Side-chain replacements in a minibinder against a pilin assembly protein

The target is a pilin assembly protein from Gammaproteobacteria, or possibly one domain of it: MKASELLRHWEKEFGEPLSATHYELPLNVKDAARLEALAEMFPGSSKERILRDLVSAALSDLTSGFPYVAGDKVVAQDEEGYPVFEDIGPTPQFLQLTRKHLNSLQKGKH

The starting binder is an 86-residue minibinder: SLEKLVKWMMELLKKVGAVIPSSVESDAAAALRGSDSEIQEFARNFVNLVVDAMEGLSEIEKMEVRLKIRSKLMTKLNRLKKELSQ

Computed backbone of the complex, before any changes:
Amino acid sequence: MKASELLRHWEKEFGEPLSATHYELPLNVKDAARLEALAEMFPGSSKERILRDLVSAALSDLTSGFPYVAGDKVVAQDEEGYPVFEDIGPTPQFLQLTRKHLNSLQKGKH
Amino acid sequence: SLEKLVKWMMELLKKVGAVIPSSVESDAAAALRGSDSEIQEFARNFVNLVVDAMEGLSEIEKMEVRLKIRSKLMTKLNRLKKELSQ
Repeated sequence: MKASELLRHWEKEFGEPLSATHYELPLNVKDAARLEALAEMFPGSSKERILRDLVSAALSDLTSGFPYVAGDKVVAQDEEGYPVFEDIGPTPQFLQLTRKHLNSLQKGKH
Repeated sequence: SLEKLVKWMMELLKKVGAVIPSSVESDAAAALRGSDSEIQEFARNFVNLVVDAMEGLSEIEKMEVRLKIRSKLMTKLNRLKKELSQ
């Protein structure tokens, strides 16, 4: 493994701050058992870190699945001069709300 | 045209340093023959490939890039699908 690949991995691992807000979440028995098993398989990690990574992956997968819905408004032109239409699906609102709450959580107001 | 779309996709992948799948053209052609949901899935996968290769972006910056690239790609795909159905 090259050092540049290791540095990229560490920047991903340690670059994102954690929220001051903690969440309590009871897991059903099957999910809790799977989490315990993963923690034993990967003793260099922890149940909390594994769960945190799983939640991040699930949120990314869920929100990346929001459909694009073409509106009537032109918001840009592509490299050939054709219009690029506004996305009137859920993605722009999700982005706006995510930015709002990110700003609030980073300033400690939450 | 499909050739112009594939060229645009490959140039974008090269620009961000992503691995270019050998199946880009065949996957794009298959998506254009598919349903709207298959086109959306193809676009989602391509945008993931691009954004996952980009370094130094915050989470919000990644989301903004996803929005811009997906809108442009979907516009190109929808235009081509309409042209092919005529």

In the starting complex, the binder's fourth helix runs from a helical patch of the target (Leu95, Thr98, Arg99, Leu102), past target Tyr68 and Val84, to an acidic stretch of the target (Asp78, Glu79, Glu80). The binder's first helix also reaches these acids, while its third lies against target Ser64, Pro67 and Tyr68.

All structures and effects on binding described here are computed predictions, not measurements. Each variant makes its replacements in the parent sequence, meaning the best binder so far.

1. Binder Gln40 touches target Pro67 and Tyr68 and hydrogen-bonds to the latter's backbone, while binder Thr75 rests on target Val84. Do Q40Y and T75M make the predicted association less stable? Yes, far less stable, and the parent sequence stays. The variant cannot be placed reliably on the target, so any explanation is tentative, but the larger side chains may not fit.

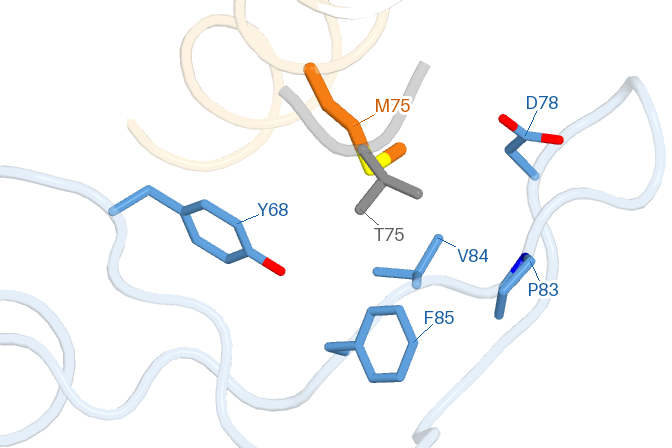
Binder T75M beside target Tyr68, Val84 and Phe85, with the old side chain gray, the new one orange and target residues blue. These views use one predicted model apiece and draw its polar contacts as dashes; some don't hold up in repeat predictions, and the text doesn't count them.

2. Q40M replaces the same glutamine, and E64R replaces a glutamate that touches target Leu95 and forms a salt bridge with target Arg99. Is this variant expected to keep, gain or lose binding? It is likely to lose binding, and is dropped. Its position on the target is uncertain. Methionine cannot supply the amide's hydrogen bond, and arginine would face a like charge, so either replacement could be responsible.

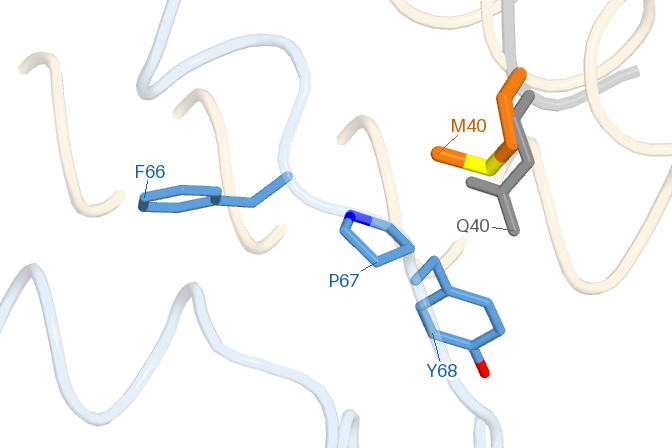
Binder Q40M near target Phe66, Pro67 and Tyr68.

3. Binder Glu55 pairs with target Arg8, and binder Arg79 pairs with target Asp78 and Glu80 while leaning on target Tyr82. If E55F and R79P were adopted, would they be worth keeping? No, predicted binding declines. No dependable arrangement emerges, but both replacements remove complementary charges, and proline may also distort the fourth helix.

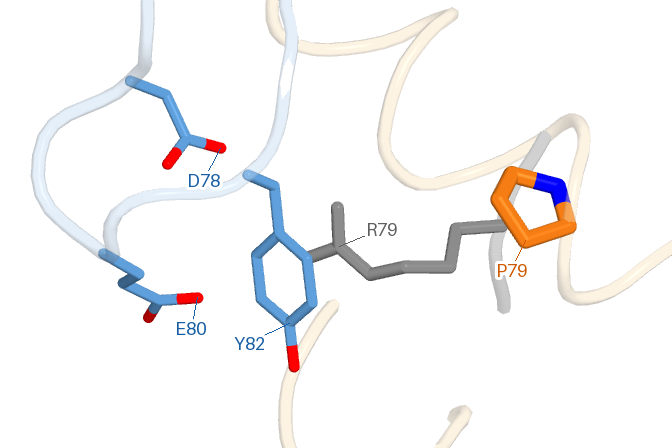
Binder R79P with target Asp78, Glu80 and Tyr82.

4. E55K reverses the charge facing target Arg8, and K72E reverses that of a lysine touching target Asp78 and paired with target Glu79. Is the combination expected to be affinity-enhancing or affinity-reducing? It is expected to be neither, and the parent sequence stands. Binder Lys55 finds no lasting partner, binder Glu72 rests on target Val84, and binder Trp8 loses its hydrogen bond to target Glu79. The original salt bridges therefore seem dispensable.

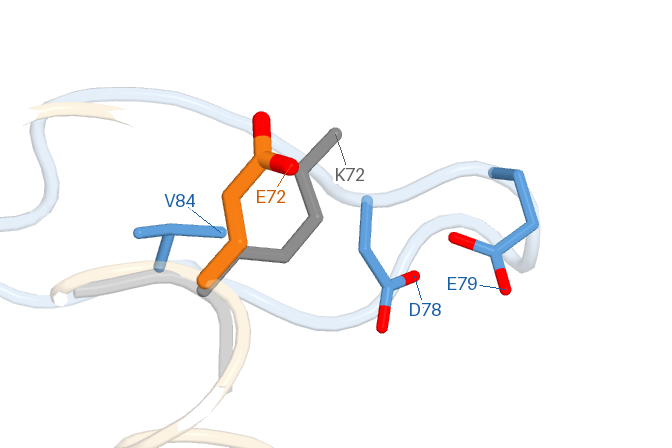
Binder K72E with target Asp78, Glu79 and Val84.

5. Binder Ile20 lies in a loop without persistent target contact, and binder Thr75 sits against target Val84. Do I20E and T75R destabilize the modelled association? Yes, greatly, and neither is retained. The complex is too uncertain to show new contacts. Arginine may be too long for position 75, or replacing a hydrophobic residue with glutamate may disturb the binder's own fold.

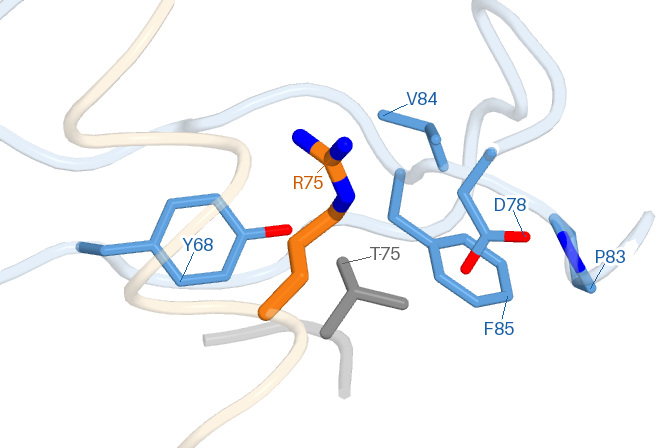
Binder T75R near target Tyr68, Asp78, Val84 and Phe85.

6. Binder Arg70 hydrogen-bonds to the target's Phe66 backbone and Thr91, touches its Tyr68 and pairs with its Asp87. With R70K, plus T75N at the threonine beside target Val84, should the variant keep, gain or lose binding? It is predicted to gain binding, and becomes the parent sequence. Binder Lys70 keeps only the backbone bond. Binder Asn75 still touches target Val84 and adds hydrogen bonds to target Tyr68 and the Phe85 backbone, while binder Arg44 gains hydrogen bonds to target Ser64 and the Asp61 backbone. A compact amide plausibly suits the polar groups around position 75, though neither replacement is tested alone.

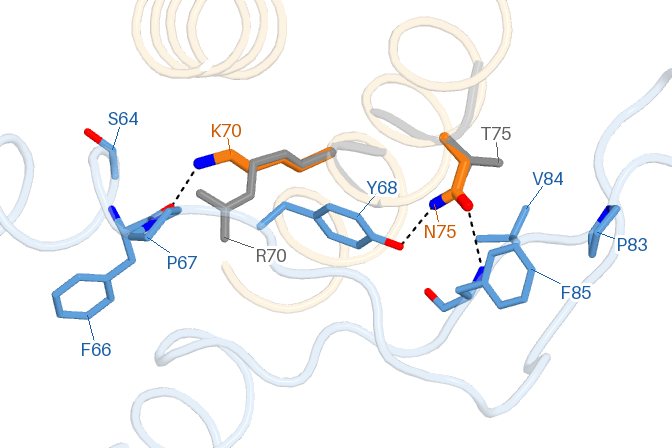
Binder R70K and T75N with target Phe66, Tyr68, Val84 and Phe85.

7. Binder Ile60 lies against target Thr98, Arg99 and Leu102, and binder Asn75 links target Tyr68, Val84 and Phe85. Would I60N and N75F be worth keeping for binding purposes? No, computed binding falls sharply. The variant has no trustworthy placement. It puts a polar group on a largely nonpolar patch and a bulky ring where an amide makes hydrogen bonds, and either mismatch could account for the fall.

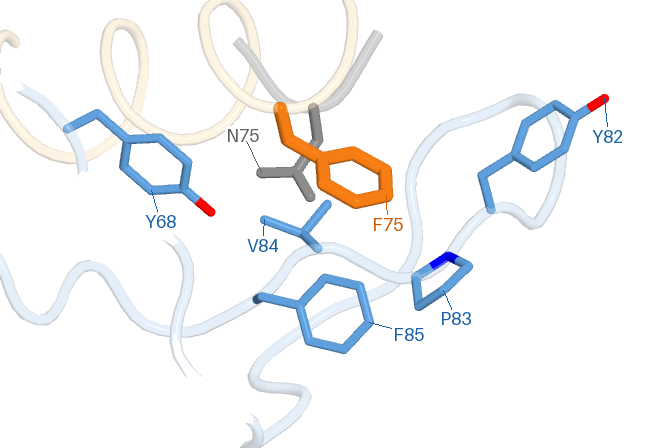
Binder N75F beside target Tyr68, Val84 and Phe85.

8. Binder Arg44 hydrogen-bonds to target Asp61 and Ser64, and binder Lys76 forms salt bridges with target Asp78 and Glu79. Are R44Y and K76N expected to enhance or reduce affinity? They are expected to reduce it greatly, and are discarded. Binder Tyr44 covers target Ser64 and Gly65 without the hydrogen bonds, and binder Asn76 offers only a hydrogen bond to target Asp78. Losing positive charge and polar contacts against an acidic surface is a likely cause.

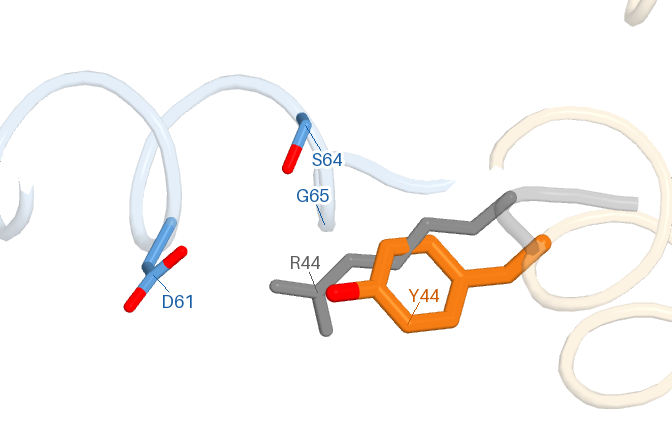
Binder R44Y with target Asp61, Ser64 and Gly65.

9. Binder Ile60 contacts target Thr98, Arg99 and Leu102, whereas binder Asn78 only grazes target Tyr68. Do I60M and N78Y make the association less stable? No, it is predicted to become more stable, and both enter the parent sequence. Binder Met60 also reaches target Leu95, and binder Tyr78 settles against target Tyr68. Broader nonpolar contact at either position, or both, may explain the gain.

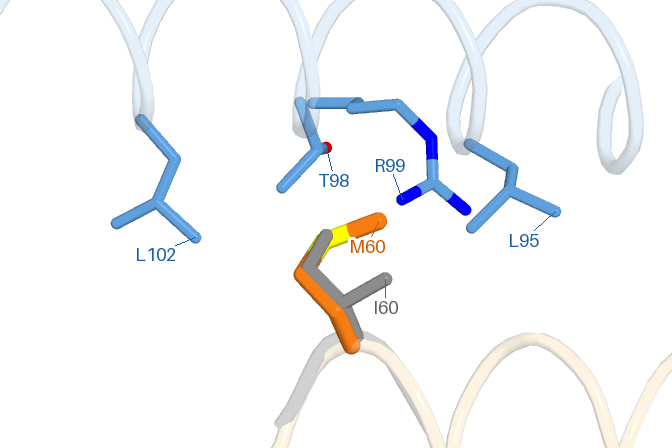
Binder I60M among target Leu95, Thr98, Arg99 and Leu102.

10. Binder Lys4, in the first helix, pairs with target Glu80, and binder Ser71 touches target Tyr68. Is the variant with K4S and S71T expected to keep, gain or lose binding? It is likely to keep it, leaving the parent sequence unchanged. Binder Ser4 hydrogen-bonds to target Glu80, perhaps standing in for the salt bridge, and binder Thr71 preserves the contact with the ring.

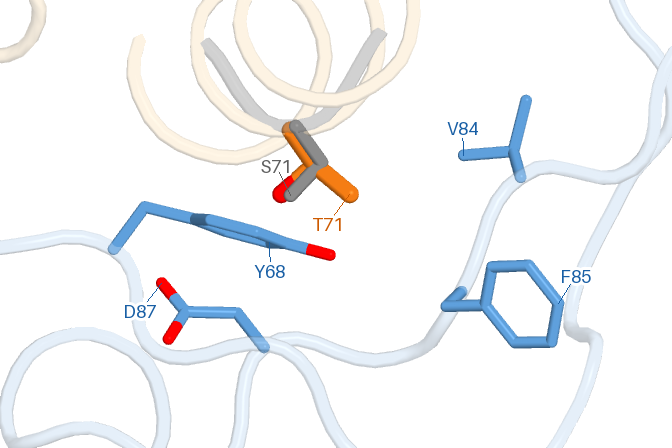
Binder S71T near target Tyr68, Val84, Phe85 and Asp87.

11. N48D alters a third-helix asparagine that brushes target Ser64, and S71T again alters the serine against target Tyr68. If adopted, would they be worth keeping? Not especially; predicted binding barely changes, and they are left out. Binder Asp48 has no regular target partner, and threonine touches the same ring as serine, so apparently little is lost or added.

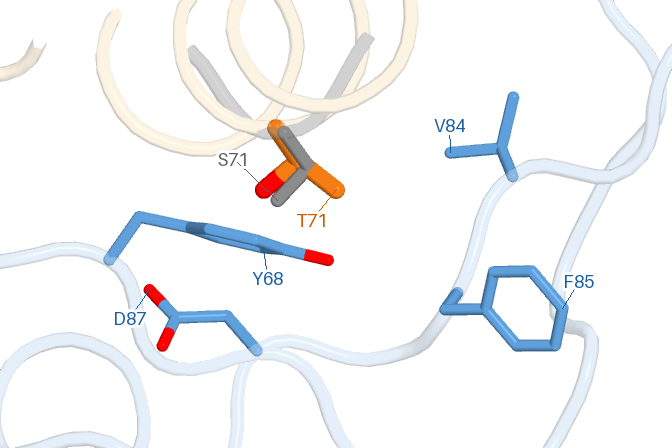
Binder S71T with target Tyr68, Val84 and Asp87.

12. Binder Arg66 skims target Ser64, and binder Leu67 lies on target Asp87, Thr91 and Leu95. Are R66Q and L67A expected to be affinity-enhancing or affinity-reducing? Neither effect is expected, so the parent sequence stays. Binder Gln66 makes no sustained contact, binder Ala67 just reaches target Thr91 and Leu95, and binder Met63 leaves target Phe94 and Leu95. The leucine seems to contribute less than its contacts suggest.

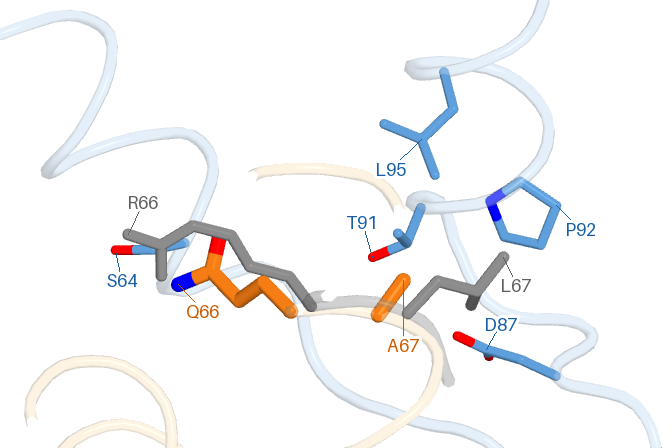
Binder R66Q and L67A with target Ser64, Asp87, Thr91 and Leu95.

13. V51Y replaces a third-helix valine with no consistent target contact, and L67A again shortens the leucine on target Asp87, Thr91 and Leu95. Does this pair make the modelled association less stable? No, it becomes more stable, and the variant is the new parent sequence. The contacts do not explain this: binder Tyr51 finds no steady partner, and binder Ala67 only grazes the target. Since L67A brings no gain alongside R66Q, the tyrosine may be helping indirectly, perhaps through the binder's own packing.

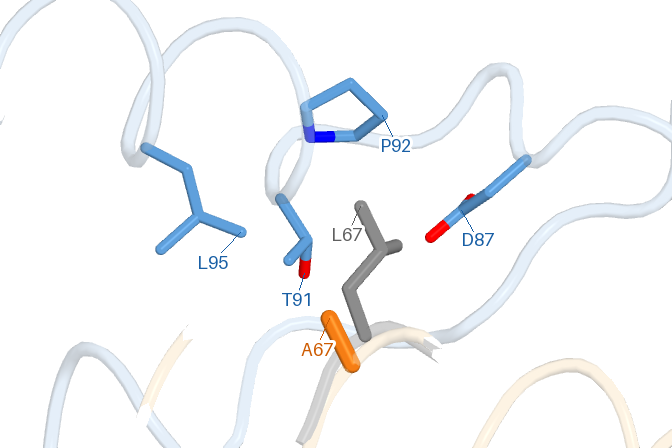
Binder L67A near target Asp87, Thr91, Pro92 and Leu95.

14. Binder Glu59 now has no lasting target contact, and binder Ser71 still meets target Tyr68. Should E59K with S71K keep, gain or lose binding? The variant is predicted to keep it, and is not carried forward. Binder Lys59 brushes target Glu16 and Ser56, while binder Lys71 stretches across target Tyr68, Val75 and Val84. Position 71 appears to have room for a longer side chain without benefiting from it.

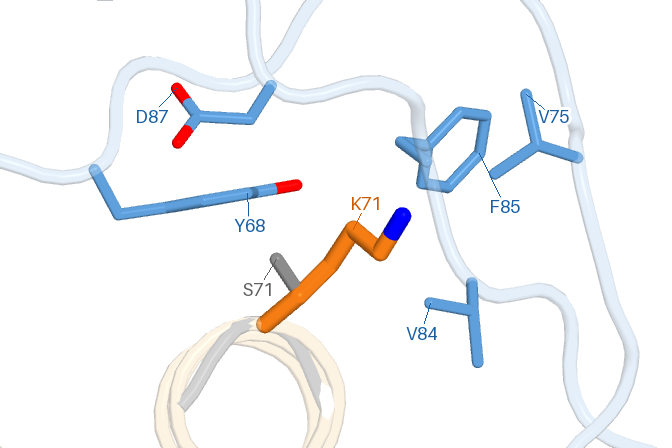
Binder S71K with target Tyr68, Val75 and Val84.

15. Binder Met60 covers target Leu95, Thr98, Arg99 and Leu102, and binder Met74 rests on target Tyr68. Would M60S and M74W be worth adopting? No, predicted binding declines steeply. Binder Ser60 loses hold of the helical patch. Binder Trp74 still meets target Tyr68, but neighbouring binder Asn75 loses its contacts with target Val84 and Phe85. Serine is probably too small and polar for its site, and tryptophan may crowd its neighbour.

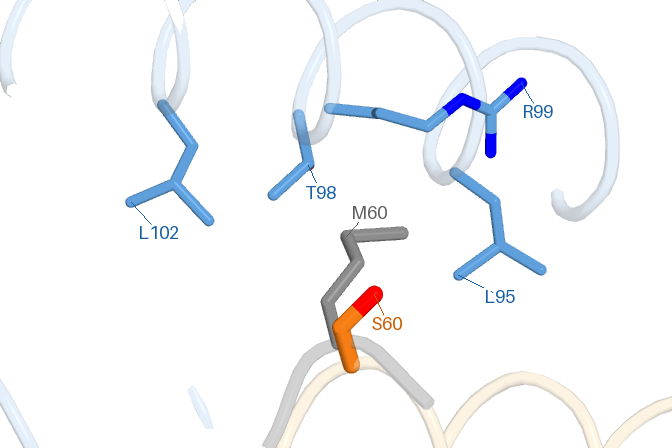
Binder M60S facing target Leu95, Thr98, Arg99 and Leu102.

16. Binder Lys4 pairs with target Glu80, while binder Arg79 pairs with target Asp78 and touches target Tyr82. Are K4H and R79I expected to raise or lower affinity? They are expected to lower it, and are dropped. Binder His4 has no stable partner, binder Ile79 keeps only the contact with target Tyr82, and binder Asn75 loses its bond to target Phe85. Poorer charge matching with the acidic stretch is a plausible reason; the tolerance of K4S hints that position 79 matters more.

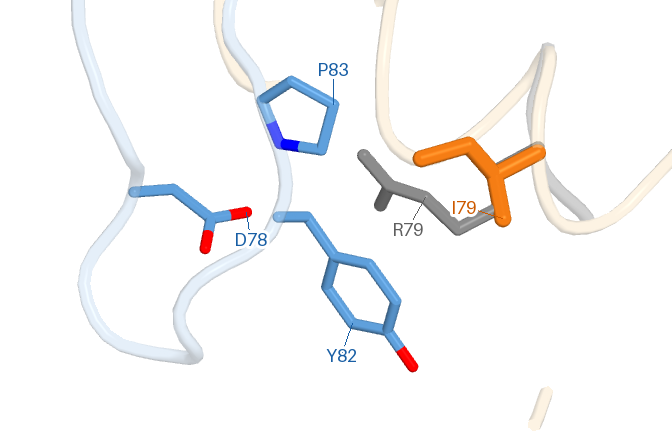
Binder R79I beside target Asp78, Tyr82 and Pro83.

17. Binder Lys72 lies along target Asp78 and Glu79, pairing with the latter, and binder Met74 touches target Tyr68. Do K72R and M74L make the computed association less stable? Yes, and the parent sequence stands. Binder Arg72 keeps the salt bridge and reaches target Val84. Binder Leu74 still touches target Tyr68, but binder Tyr78 no longer does, suggesting that even conservative replacements can upset the packing around that ring.

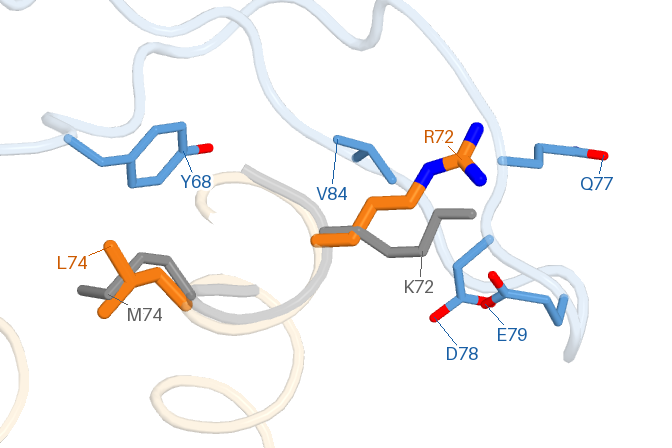
Binder K72R and M74L with target Tyr68, Asp78, Glu79 and Val84.

18. M60I restores isoleucine where methionine spans the target's helical patch, and K72E replaces the lysine beside target Asp78 and Glu79. Is the variant expected to keep, gain or lose binding? It is likely to keep it, and does not displace the parent sequence. Binder Ile60 holds target Thr98, Arg99 and Leu102 but not Leu95, and binder Glu72 merely skims target Val84. Either hydrophobic side chain seems adequate at position 60.

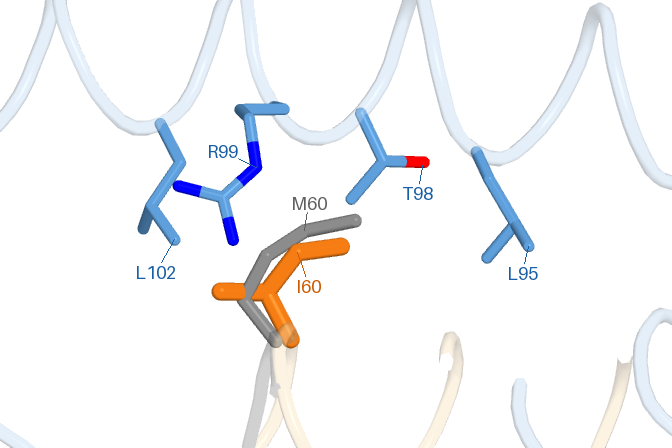
Binder M60I among target Leu95, Thr98, Arg99 and Leu102.

19. Binder Ser71 contacts target Tyr68, and binder Lys72 pairs with target Glu79. If S71T and K72E were adopted together, would they be worth keeping? Not especially; modelled binding hardly moves, and they are set aside. Binder Thr71 stays against the ring, binder Glu72 has no persistent partner, and binder Trp8 parts from target Glu79. The lost contacts again appear to matter little.

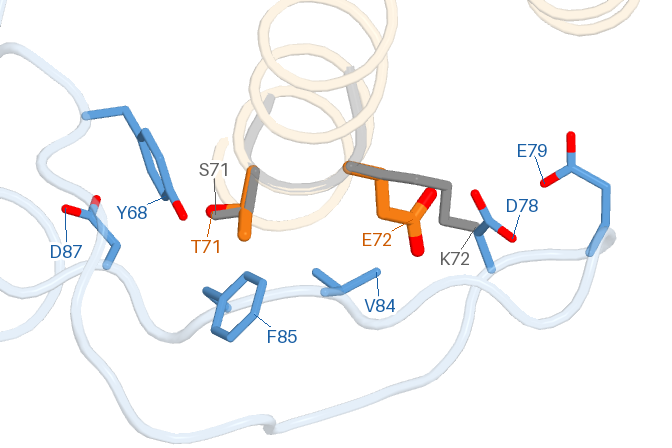
Binder S71T and K72E near target Tyr68, Asp78, Glu79 and Val84.

The best design overall is variant 13, which carries V51Y, I60M, L67A, R70K, T75N and N78Y. It is predicted to bind far better than the starting binder, with a confidently modelled interface.

Its sequence is: SLEKLVKWMMELLKKVGAVIPSSVESDAAAALRGSDSEIQEFARNFVNLVYDAMEGLSEMEKMEVRAKIKSKLMNKLYRLKKELSQ

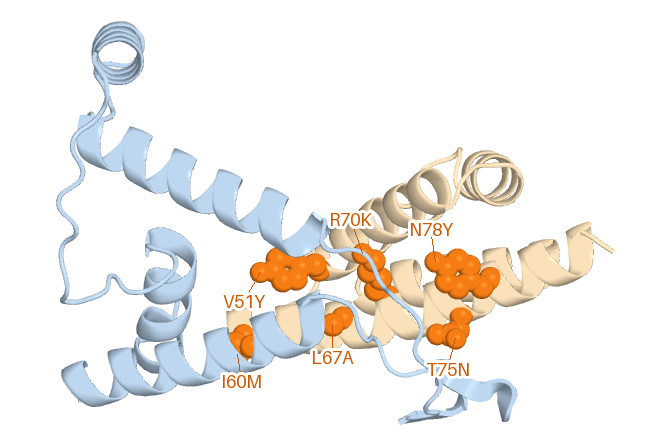
The whole final complex, with the target pale blue, the binder pale orange and side chains that differ from the start as orange spheres.

For this target, the predictions favor a binder helix that is hydrophobic at one end, makes hydrogen bonds in the middle and is positively charged at the other end. Because the replacements come in pairs, preferences at single positions remain inferences. Binder position 60 suits methionine or isoleucine against target Thr98, Arg99 and Leu102. Binder position 75 suits asparagine, which bonds to target Tyr68 and the Phe85 backbone, in company with binder Lys70 at the backbone of target Phe66. Binder Met74 and Tyr78 provide the favored packing around target Tyr68.

The predictions also favor keeping binder Lys76 and Arg79 against the acidic stretch, binder Arg44 at target Asp61 and Ser64, and, less certainly, binder Gln40 at target Tyr68 and binder Glu64 at target Arg99. Binder Tyr51 with Ala67 is favored for reasons the contacts do not reveal. Binder position 71 is permissive, and position 72 tolerates charge reversal. What the predictions discourage in the binder is a bulky side chain at 75, a small polar one at 60, and the loss of positive charge at 44, 76 or 79.